The target is the PTS lactose/cellobiose transporter subunit IIA from Lactobacillaceae.

Target sequence: MDNADLEKQFNLISLAGTAKSLAYDAINKAADGDYDGAKEDLKQSDEILGKTHDIQVGDIQDLVNGDDSKKINLIDVHAQDHLMSAIEVRNLSEIIINMYQKLRSENKHE

Starting nanobody, numbered sequentially along the chain: QVQLVESGGGLVQVGGSLRLSCVVSGSIDDLLIMGWYRQAPGKRREMVADILKRGRTKYAGSVKGRFTISRDNAKKTSYLQMNNVKPEDTGVYYCRLKDEYSYWGQGTQVTVSS

Predicted structure:
Amino acid sequence: MDNADLEKQFNLISLAGTAKSLAYDAINKAADGDYDGAKEDLKQSDEILGKTHDIQVGDIQDLVNGDDSKKINLIDVHAQDHLMSAIEVRNLSEIIINMYQKLRSENKHE
Amino acid sequence: QVQLVESGGGLVQVGGSLRLSCVVSGSIDDLLIMGWYRQAPGKRREMVADILKRGRTKYAGSVKGRFTISRDNAKKTSYLQMNNVKPEDTGVYYCRLKDEYSYWGQGTQVTVSS
Repeated sequence: MDNADLEKQFNLISLAGTAKSLAYDAINKAADGDYDGAKEDLKQSDEILGKTHDIQVGDIQDLVNGDDSKKINLIDVHAQDHLMSAIEVRNLSEIIINMYQKLRSENKHE
Repeated sequence: QVQLVESGGGLVQVGGSLRLSCVVSGSIDDLLIMGWYRQAPGKRREMVADILKRGRTKYAGSVKGRFTISRDNAKKTSYLQMNNVKPEDTGVYYCRLKDEYSYWGQGTQVTVSS
């Protein structure tokens, strides 16, 4: 693996960490009643995750086109693990935010 | 070809202010995360501030409350406003664009004098 490929995988891990942190922050904002701030954090998380998806599609296209220089190794698998974790946290965060909103709506019937 | 060019470095007195700029040029459509790093002599390069496309920021603890990062997406430019500078802020400041790859500027020297 050359330096450019290694740097790409470390960037993917870093991007996944940023997207995950945003999703956690969104939960905290929702817990404080700041649903607009929570939604904004999820939008930024989604932008990062969308970029990682575009990169992954490009890698798949290279493999389909028979580019033998595009081999999968352990760091590629590790970066994908970080990405999948970030995606799951982002999705769970949306569910948790909706739960806070539902609980707040029920309390307002007082 | 993607290039990052820093400007605005120089000499500043303790407690003073300085504004750094970084202009991104070349074939890149999406500026995902822009940031600033610094390196003092004999030390590792460390993160100073990051800013996401929609404006969410993150700061190193040592500069939080004193430095402000901003970006102008139309001009492909990020800014680092350095207020109440300290001797510890002396170093070479590098802008970074983090995307599929990381792109770095050449660096601009900031020297804080007492």

All structures and binding changes here are computational predictions, and none has been confirmed by measurement.

## Mutant 1: Arg54→Thr

Binder Arg54, in CDR2, forms salt bridges with target Glu40 and Glu47 and lies against Lys43 and Gln44. Checked in silico, Arg54→Thr looks like a major downgrade from the baseline, which is the best design so far and here the starting one.

No reliable binding pose emerges. Threonine is short and neutral, so it probably cannot replace arginine's long reach to the glutamates, even though it avoids the like charge of Lys43.

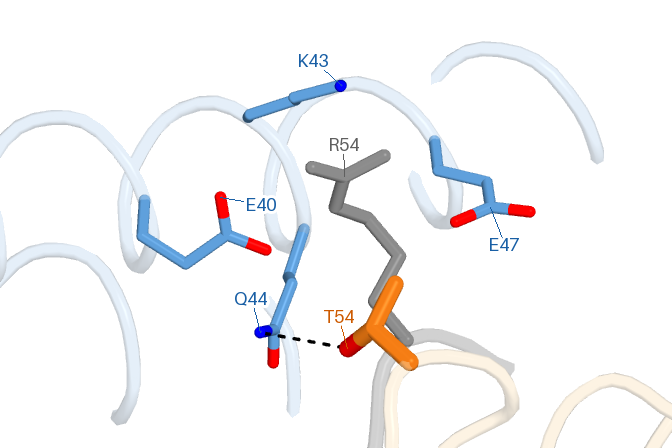
Arg54→Thr beside target Glu40, Lys43, Gln44 and Glu47, with the old side chain gray, the new one orange and target residues blue. Each close-up shows one of several predicted models, with close polar atoms joined by dashes; some don't hold up in repeat predictions, and the text doesn't count them.

## Mutant 2: Arg54→Leu + Glu100→Gln

Arg54 changes along with CDR3's Glu100, which pairs with target Lys8, touches Ile55 and makes a backbone hydrogen bond to Asn11. If both substitutions are applied, binding is predicted to fall sharply.

The complex cannot be modelled with confidence. Both replacements remove a charge used in salt bridging, but losing Arg54 could be enough, as mutant 1 suggests.

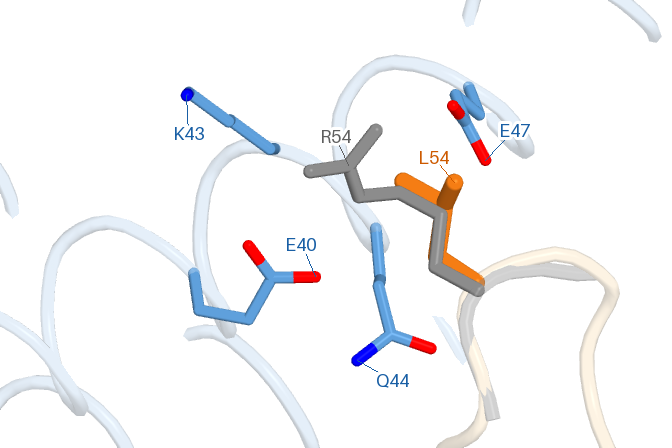
Arg54→Leu, overlaid on the baseline pose, near target Glu40, Lys43, Gln44 and Glu47.

## Mutant 3: Arg56→Thr + Glu100→Asp

CDR2's Arg56 rests on target Leu22 and bridges to Asp25 and Asp41, close to the positive Lys29. Glu100 has its salt bridge to target Lys8. Toward this target, the double mutant is predicted to be a better binder than the baseline, and it takes over that role.

Thr56 hydrogen-bonds to target Gln44, while Asp100 only grazes Asn11, Lys51 and Ile55. Elsewhere, binder Ile33 gains contact with target Thr18 and binder Tyr101 with Glu7. Binder Leu32 leaves target Leu15, and Ser102 trades a hydrogen bond to Asn11 for packing. The lost salt bridges appear dispensable, perhaps because the shorter side chains let the loops settle differently. Neither substitution can be credited alone.

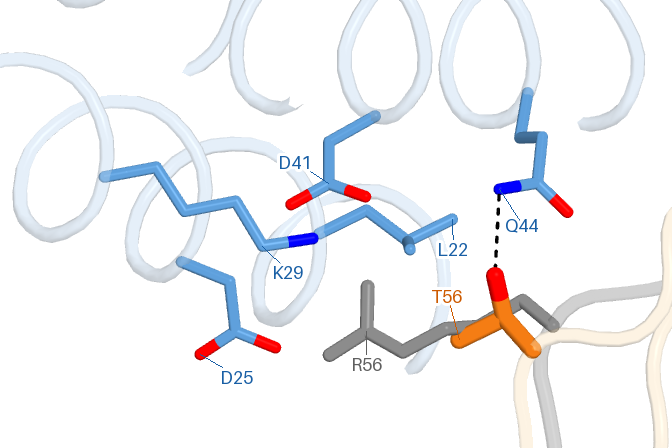
Arg56→Thr with target Leu22, Asp25, Lys29, Asp41 and Gln44.

## Mutant 4: Leu52→Asn + Ser102→Thr

Leu52 in CDR2 sits against target Leu22 and Gln44, and Ser102 in CDR3 against Asn11. Relative to the baseline, this pair greatly weakens the predicted association.

No dependable pose is found. A polar amide is plausibly a poor partner for target Leu22, although the extra methyl group at binder position 102 may also contribute.

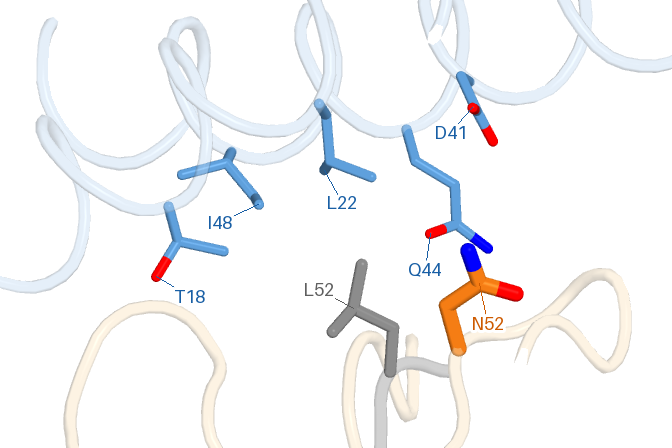
Leu52→Asn among target Thr18, Leu22, Asp41, Gln44 and Ile48.

## Mutant 5: Lys53→His + Arg54→Asn + Lys98→Tyr + Tyr101→His

In CDR2, Lys53 brushes target Glu47 and Arg54 holds its salt bridges. In CDR3, Lys98 hydrogen-bonds to target Ser14 and Tyr101 lies on Glu7 and Lys8. Computed affinity after these substitutions turns out much lower.

The binder has no convincing placement. Losing Arg54 is a likely cause, but both loops change at once.

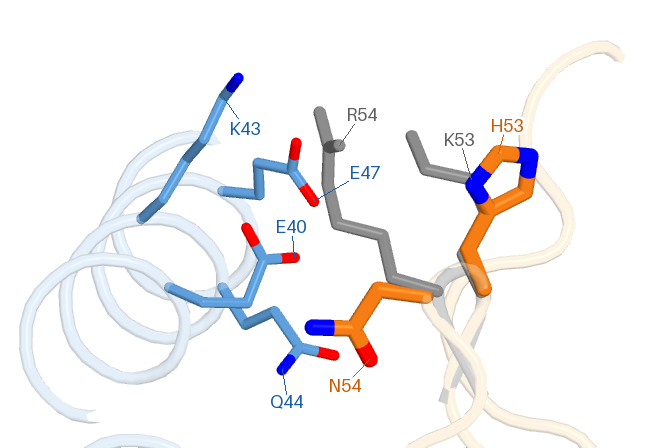
Arg54→Asn and Lys53→His, superimposed on the baseline pose, near target Glu40, Lys43, Gln44 and Glu47.

## Mutant 6: Arg96→Ala

Arg96, at the base of CDR3, makes no lasting contact with the target. Tested in silico, Arg96→Ala looks like a large step down.

The pose becomes uncertain, which direct contacts do not explain. Arginine may support the loop's shape or contribute through its charge.

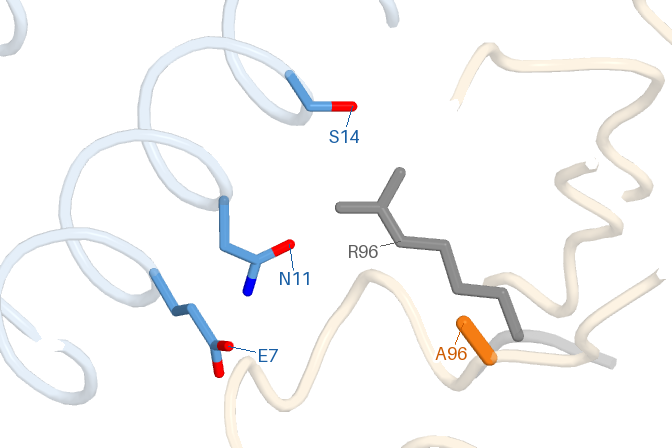
Arg96→Ala with target Glu7, Asn11 and Ser14.

## Mutant 7: Asp30→Asn + Ile33→Leu + Leu52→Ile + Asp100→Ser

In CDR1, Asp30 skims target Lys51 and Ile33 rests on Thr18. Leu52 meets target Leu22 and Gln44, and Asp100 is only loosely engaged. With these substitutions, binding is expected to drop steeply.

No trustworthy complex results. Each change looks mild, but together they remove negative charge near target Lys51 and alter the branching of packed side chains. Either effect could be responsible.

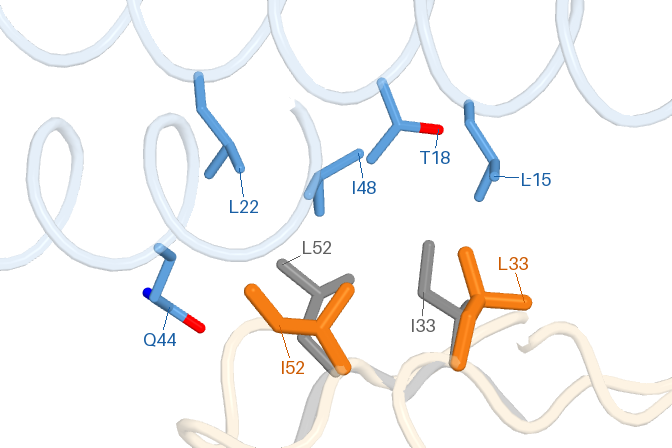
Leu52→Ile and Ile33→Leu, placed on the baseline pose, with target Leu15, Thr18, Leu22, Gln44 and Ile48.

## Mutant 8: Leu32→Val + Thr56→Val + Arg96→Lys + Ser102→Glu

CDR1's Leu32 leans on target Ile48 and Lys51. Thr56 hydrogen-bonds to target Gln44, Ser102 touches Asn11, and Arg96 has no stable partner. This variant is predicted to be a far worse binder than the baseline.

Its binding mode is unresolved. Valine has less reach than leucine and lacks threonine's hydroxyl, so both packing and hydrogen bonding may suffer. The result cannot tell us whether lysine alone would serve at position 96.

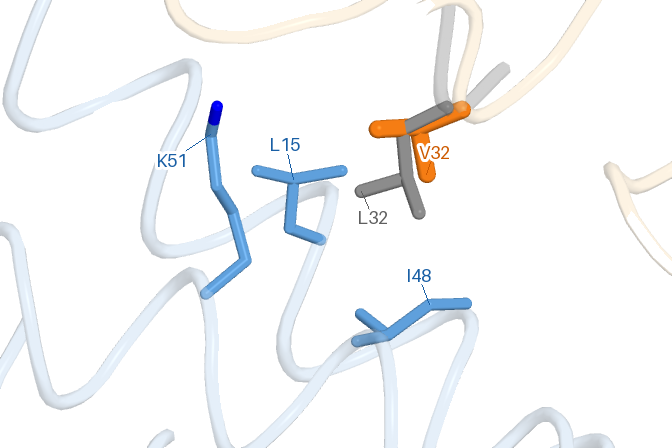
Leu32→Val beside target Leu15, Ile48 and Lys51.

## Mutant 9: Asp30→Ile

Binder Asp30 makes only glancing contact with target Lys51. Compared with the baseline, Asp30→Ile severely weakens the modelled association.

No credible pose remains, a larger effect than such a light contact explains. Aspartate may attract the lysine at a distance or help shape CDR1.

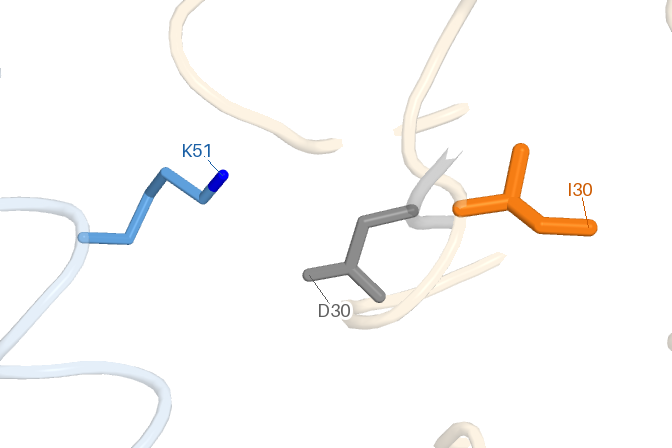
Asp30→Ile, overlaid on the baseline pose, near target Lys51.

## Mutant 10: Leu52→Ser + Lys53→Arg + Arg54→Gln + Asp100→Arg

The CDR2 stretch from Leu52 to Arg54 contacts target Leu22, Glu40, Lys43, Gln44 and Glu47, while Asp100 lies near Asn11, Lys51 and Ile55. Predicted affinity following these changes comes out far lower.

The pose is again unreliable. An arginine at position 53 does not rescue this combination, which probably suffers from lost packing and salt bridges. Arg100 may also repel target Lys51.

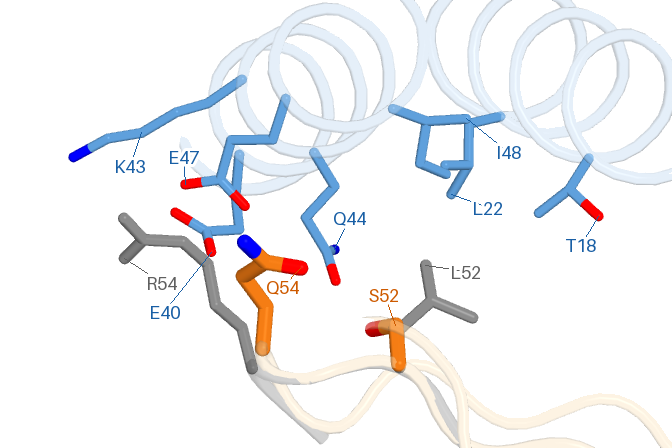
Arg54→Gln and Leu52→Ser, superimposed on the baseline pose, with target residues including Leu22, Glu40, Gln44 and Glu47.

## Mutant 11: Leu52→Gly + Lys53→Arg + Asp100→Asn + Ser102→Asn

Leu52 covers target Leu22 and Gln44, and Ser102 touches Asn11, while Lys53 and Asp100 make marginal contacts. Assessed in silico, the set looks like a severe downgrade.

No pose can be assigned with confidence, although Arg54 is retained. Glycine removes the side chain at 52 and may loosen CDR2, but the other substitutions could share the blame.

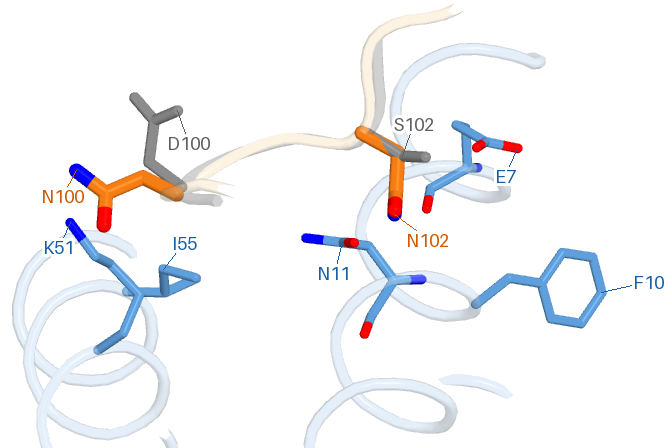
Asp100→Asn and Ser102→Asn, placed on the baseline pose, near target Glu7, Phe10, Asn11, Lys51 and Ile55.

## Mutant 12: Lys53→Ser + Lys58→Arg + Lys98→Gln + Asp99→Ser

In CDR2, Lys53 just reaches target Glu47 and Lys58 has no persistent contact. In CDR3, Lys98 hydrogen-bonds to target Ser14, while Asp99 pairs with Lys51 and bonds to Asn11 through the backbone. If these substitutions are applied, binding is predicted to rise, so this mutant becomes the baseline.

Ser53 hydrogen-bonds to target Gln44 and Glu47, and Arg58 to Thr18. Gln98 bonds to target Asn11 and Ser14 and lies on Leu15. Ser99 keeps the backbone bond but loses the salt bridge.

The neighbors adjust too. Arg54 gives up its bridge to target Glu47 and gains a backbone bond to Gln44, and Leu32 now touches Glu47. Thr56 loses its bond to target Gln44, and Tyr101 leaves Glu7. The new hydrogen bonds to the polar helix surfaces probably outweigh these losses, though no single substitution is isolated.

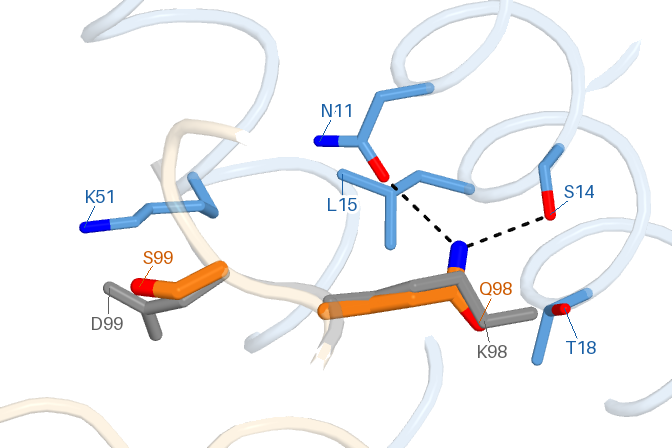
Asp99→Ser and Lys98→Gln with target Asn11, Ser14, Leu15, Thr18 and Lys51.

## Mutant 13: Tyr101→Glu

Binder Tyr101 lies against target Lys8. The glutamate variant is predicted to be about as good a binder as the baseline, and it is not carried forward.

Glu101 only brushes target Asn11 and forms no salt bridge with Lys8. The aromatic contact therefore seems to contribute little.

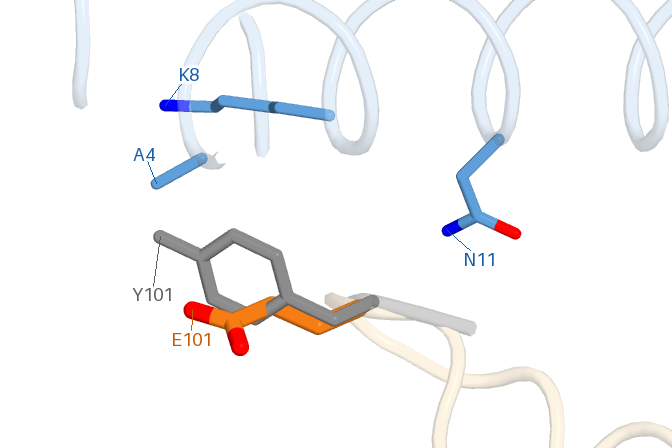
Tyr101→Glu near target Ala4, Lys8 and Asn11.

## Mutant 14: Ser102→Phe

Binder Ser102 rests against target Asn11. Relative to the baseline, Ser102→Phe strengthens the predicted association, and it is kept.

Phe102 retains that contact and also reaches target Phe10. The ring likely buries nonpolar surface that serine is too small to cover. Because this substitution comes alone, the gain can be assigned to it.

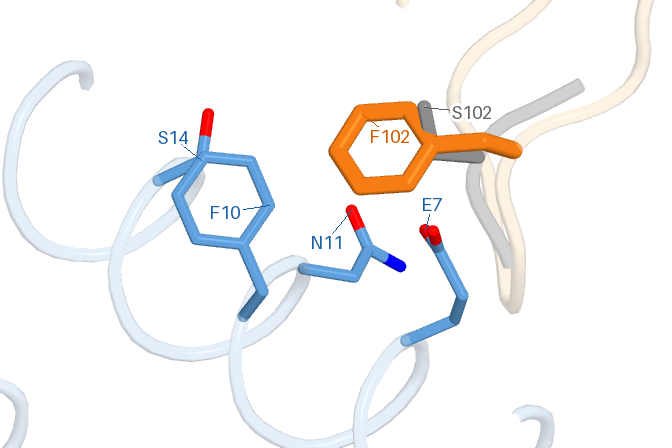
Ser102→Phe beside target Glu7, Phe10, Asn11 and Ser14.

## Mutant 15: Leu32→Gln + Arg54→Ile + Gly55→His + Asp100→Phe

Leu32 contacts target Glu47, Ile48 and Lys51, and Arg54 bridges to Glu40. Gly55 grazes target Gln44, and Asp100 makes a backbone bond to Asn11. Modelled affinity after these changes turns out much lower.

There is no reliable pose to inspect. The loss of Arg54 is again a suspect, as are a polar group beside target Ile48 and added bulk at binder positions 55 and 100.

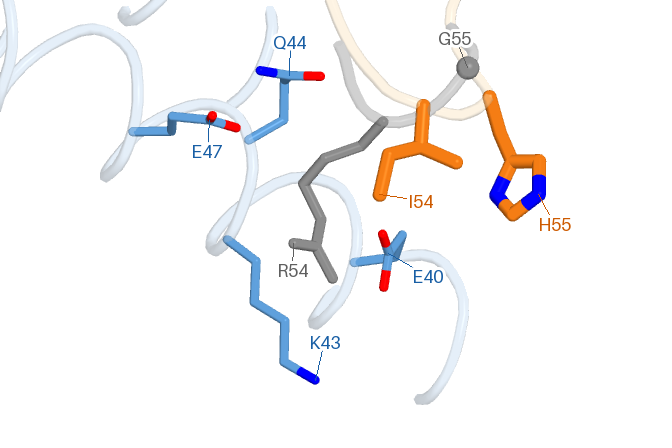
Arg54→Ile and Gly55→His, overlaid on the baseline pose, near target Glu40, Lys43, Gln44 and Glu47.

## Mutant 16: Leu52→Thr + Phe102→Lys

Leu52 sits on target Leu22 and Gln44, and Phe102 on Phe10 and Asn11. Checked in silico, the pair looks like a large downgrade.

Thr52 hydrogen-bonds to target Gln44 but leaves Leu22, and Lys102 only skims Asn11 and Ser14. Binder Thr56 picks up target Leu22 and Ile33 touches Thr18, while Leu32 loses Ile48 and Arg58 loses its bond to Thr18. The new contacts apparently cannot repay the lost hydrophobic packing.

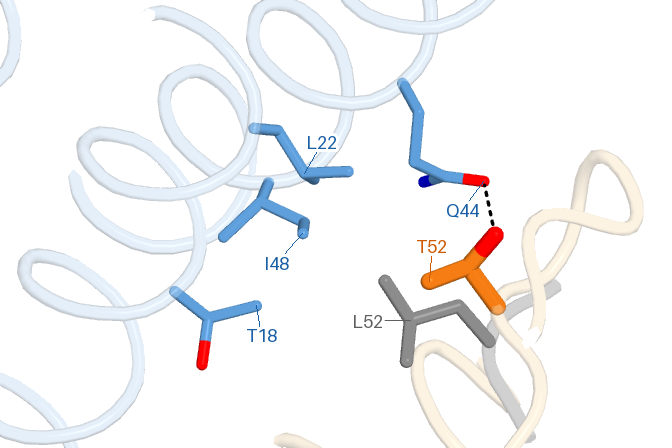
Leu52→Thr among target Thr18, Leu22, Gln44 and Ile48.

## What the target favors

The best design is mutant 14, which is predicted to bind far better than the start and has a confidently modelled interface. It carries Lys53→Ser + Arg56→Thr + Lys58→Arg + Lys98→Gln + Asp99→Ser + Glu100→Asp + Ser102→Phe.

Final sequence: QVQLVESGGGLVQVGGSLRLSCVVSGSIDDLLIMGWYRQAPGKRREMVADILSRGTTRYAGSVKGRFTISRDNAKKTSYLQMNNVKPEDTGVYYCRLQSDYFYWGQGTQVTVSS

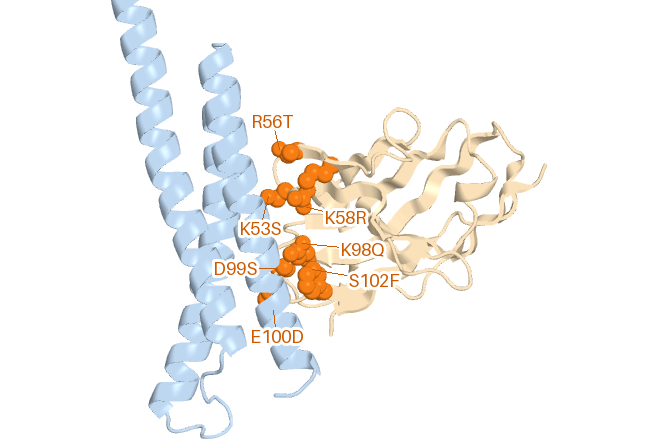
The final complex, with the target pale blue, the binder pale orange and the side chains that differ from the start as orange spheres.

The predictions favor hydrophobic contacts surrounded by well-placed polar groups. In CDR2, they favor a long, positive Arg54 facing target Glu40, a small hydroxyl at 53 for Gln44 and Glu47, and Arg58 reaching Thr18. In CDR3, they favor a neutral amide at 98 for target Asn11 and Ser14, backbone bonds from 99 and 100 to Asn11, and an aromatic ring at 102 against Phe10. Binder Leu32 and Leu52 cover target Ile48 and Leu22, and Asp30 ends up in a salt bridge with Lys51.

The evidence is most direct for binder Asp30, Arg54, Arg96 and Phe102, each tested by a single substitution. The preferences at 32, 52, 53, 58 and 98 rest on combined changes. The predictions argue against replacing Arg54, shrinking either leucine or making it polar, and stripping Asp30 or Arg96 because they look idle. Position 101 tolerates glutamate, and the original salt bridges at 56, 99 and 100 appear expendable when other contacts take their place.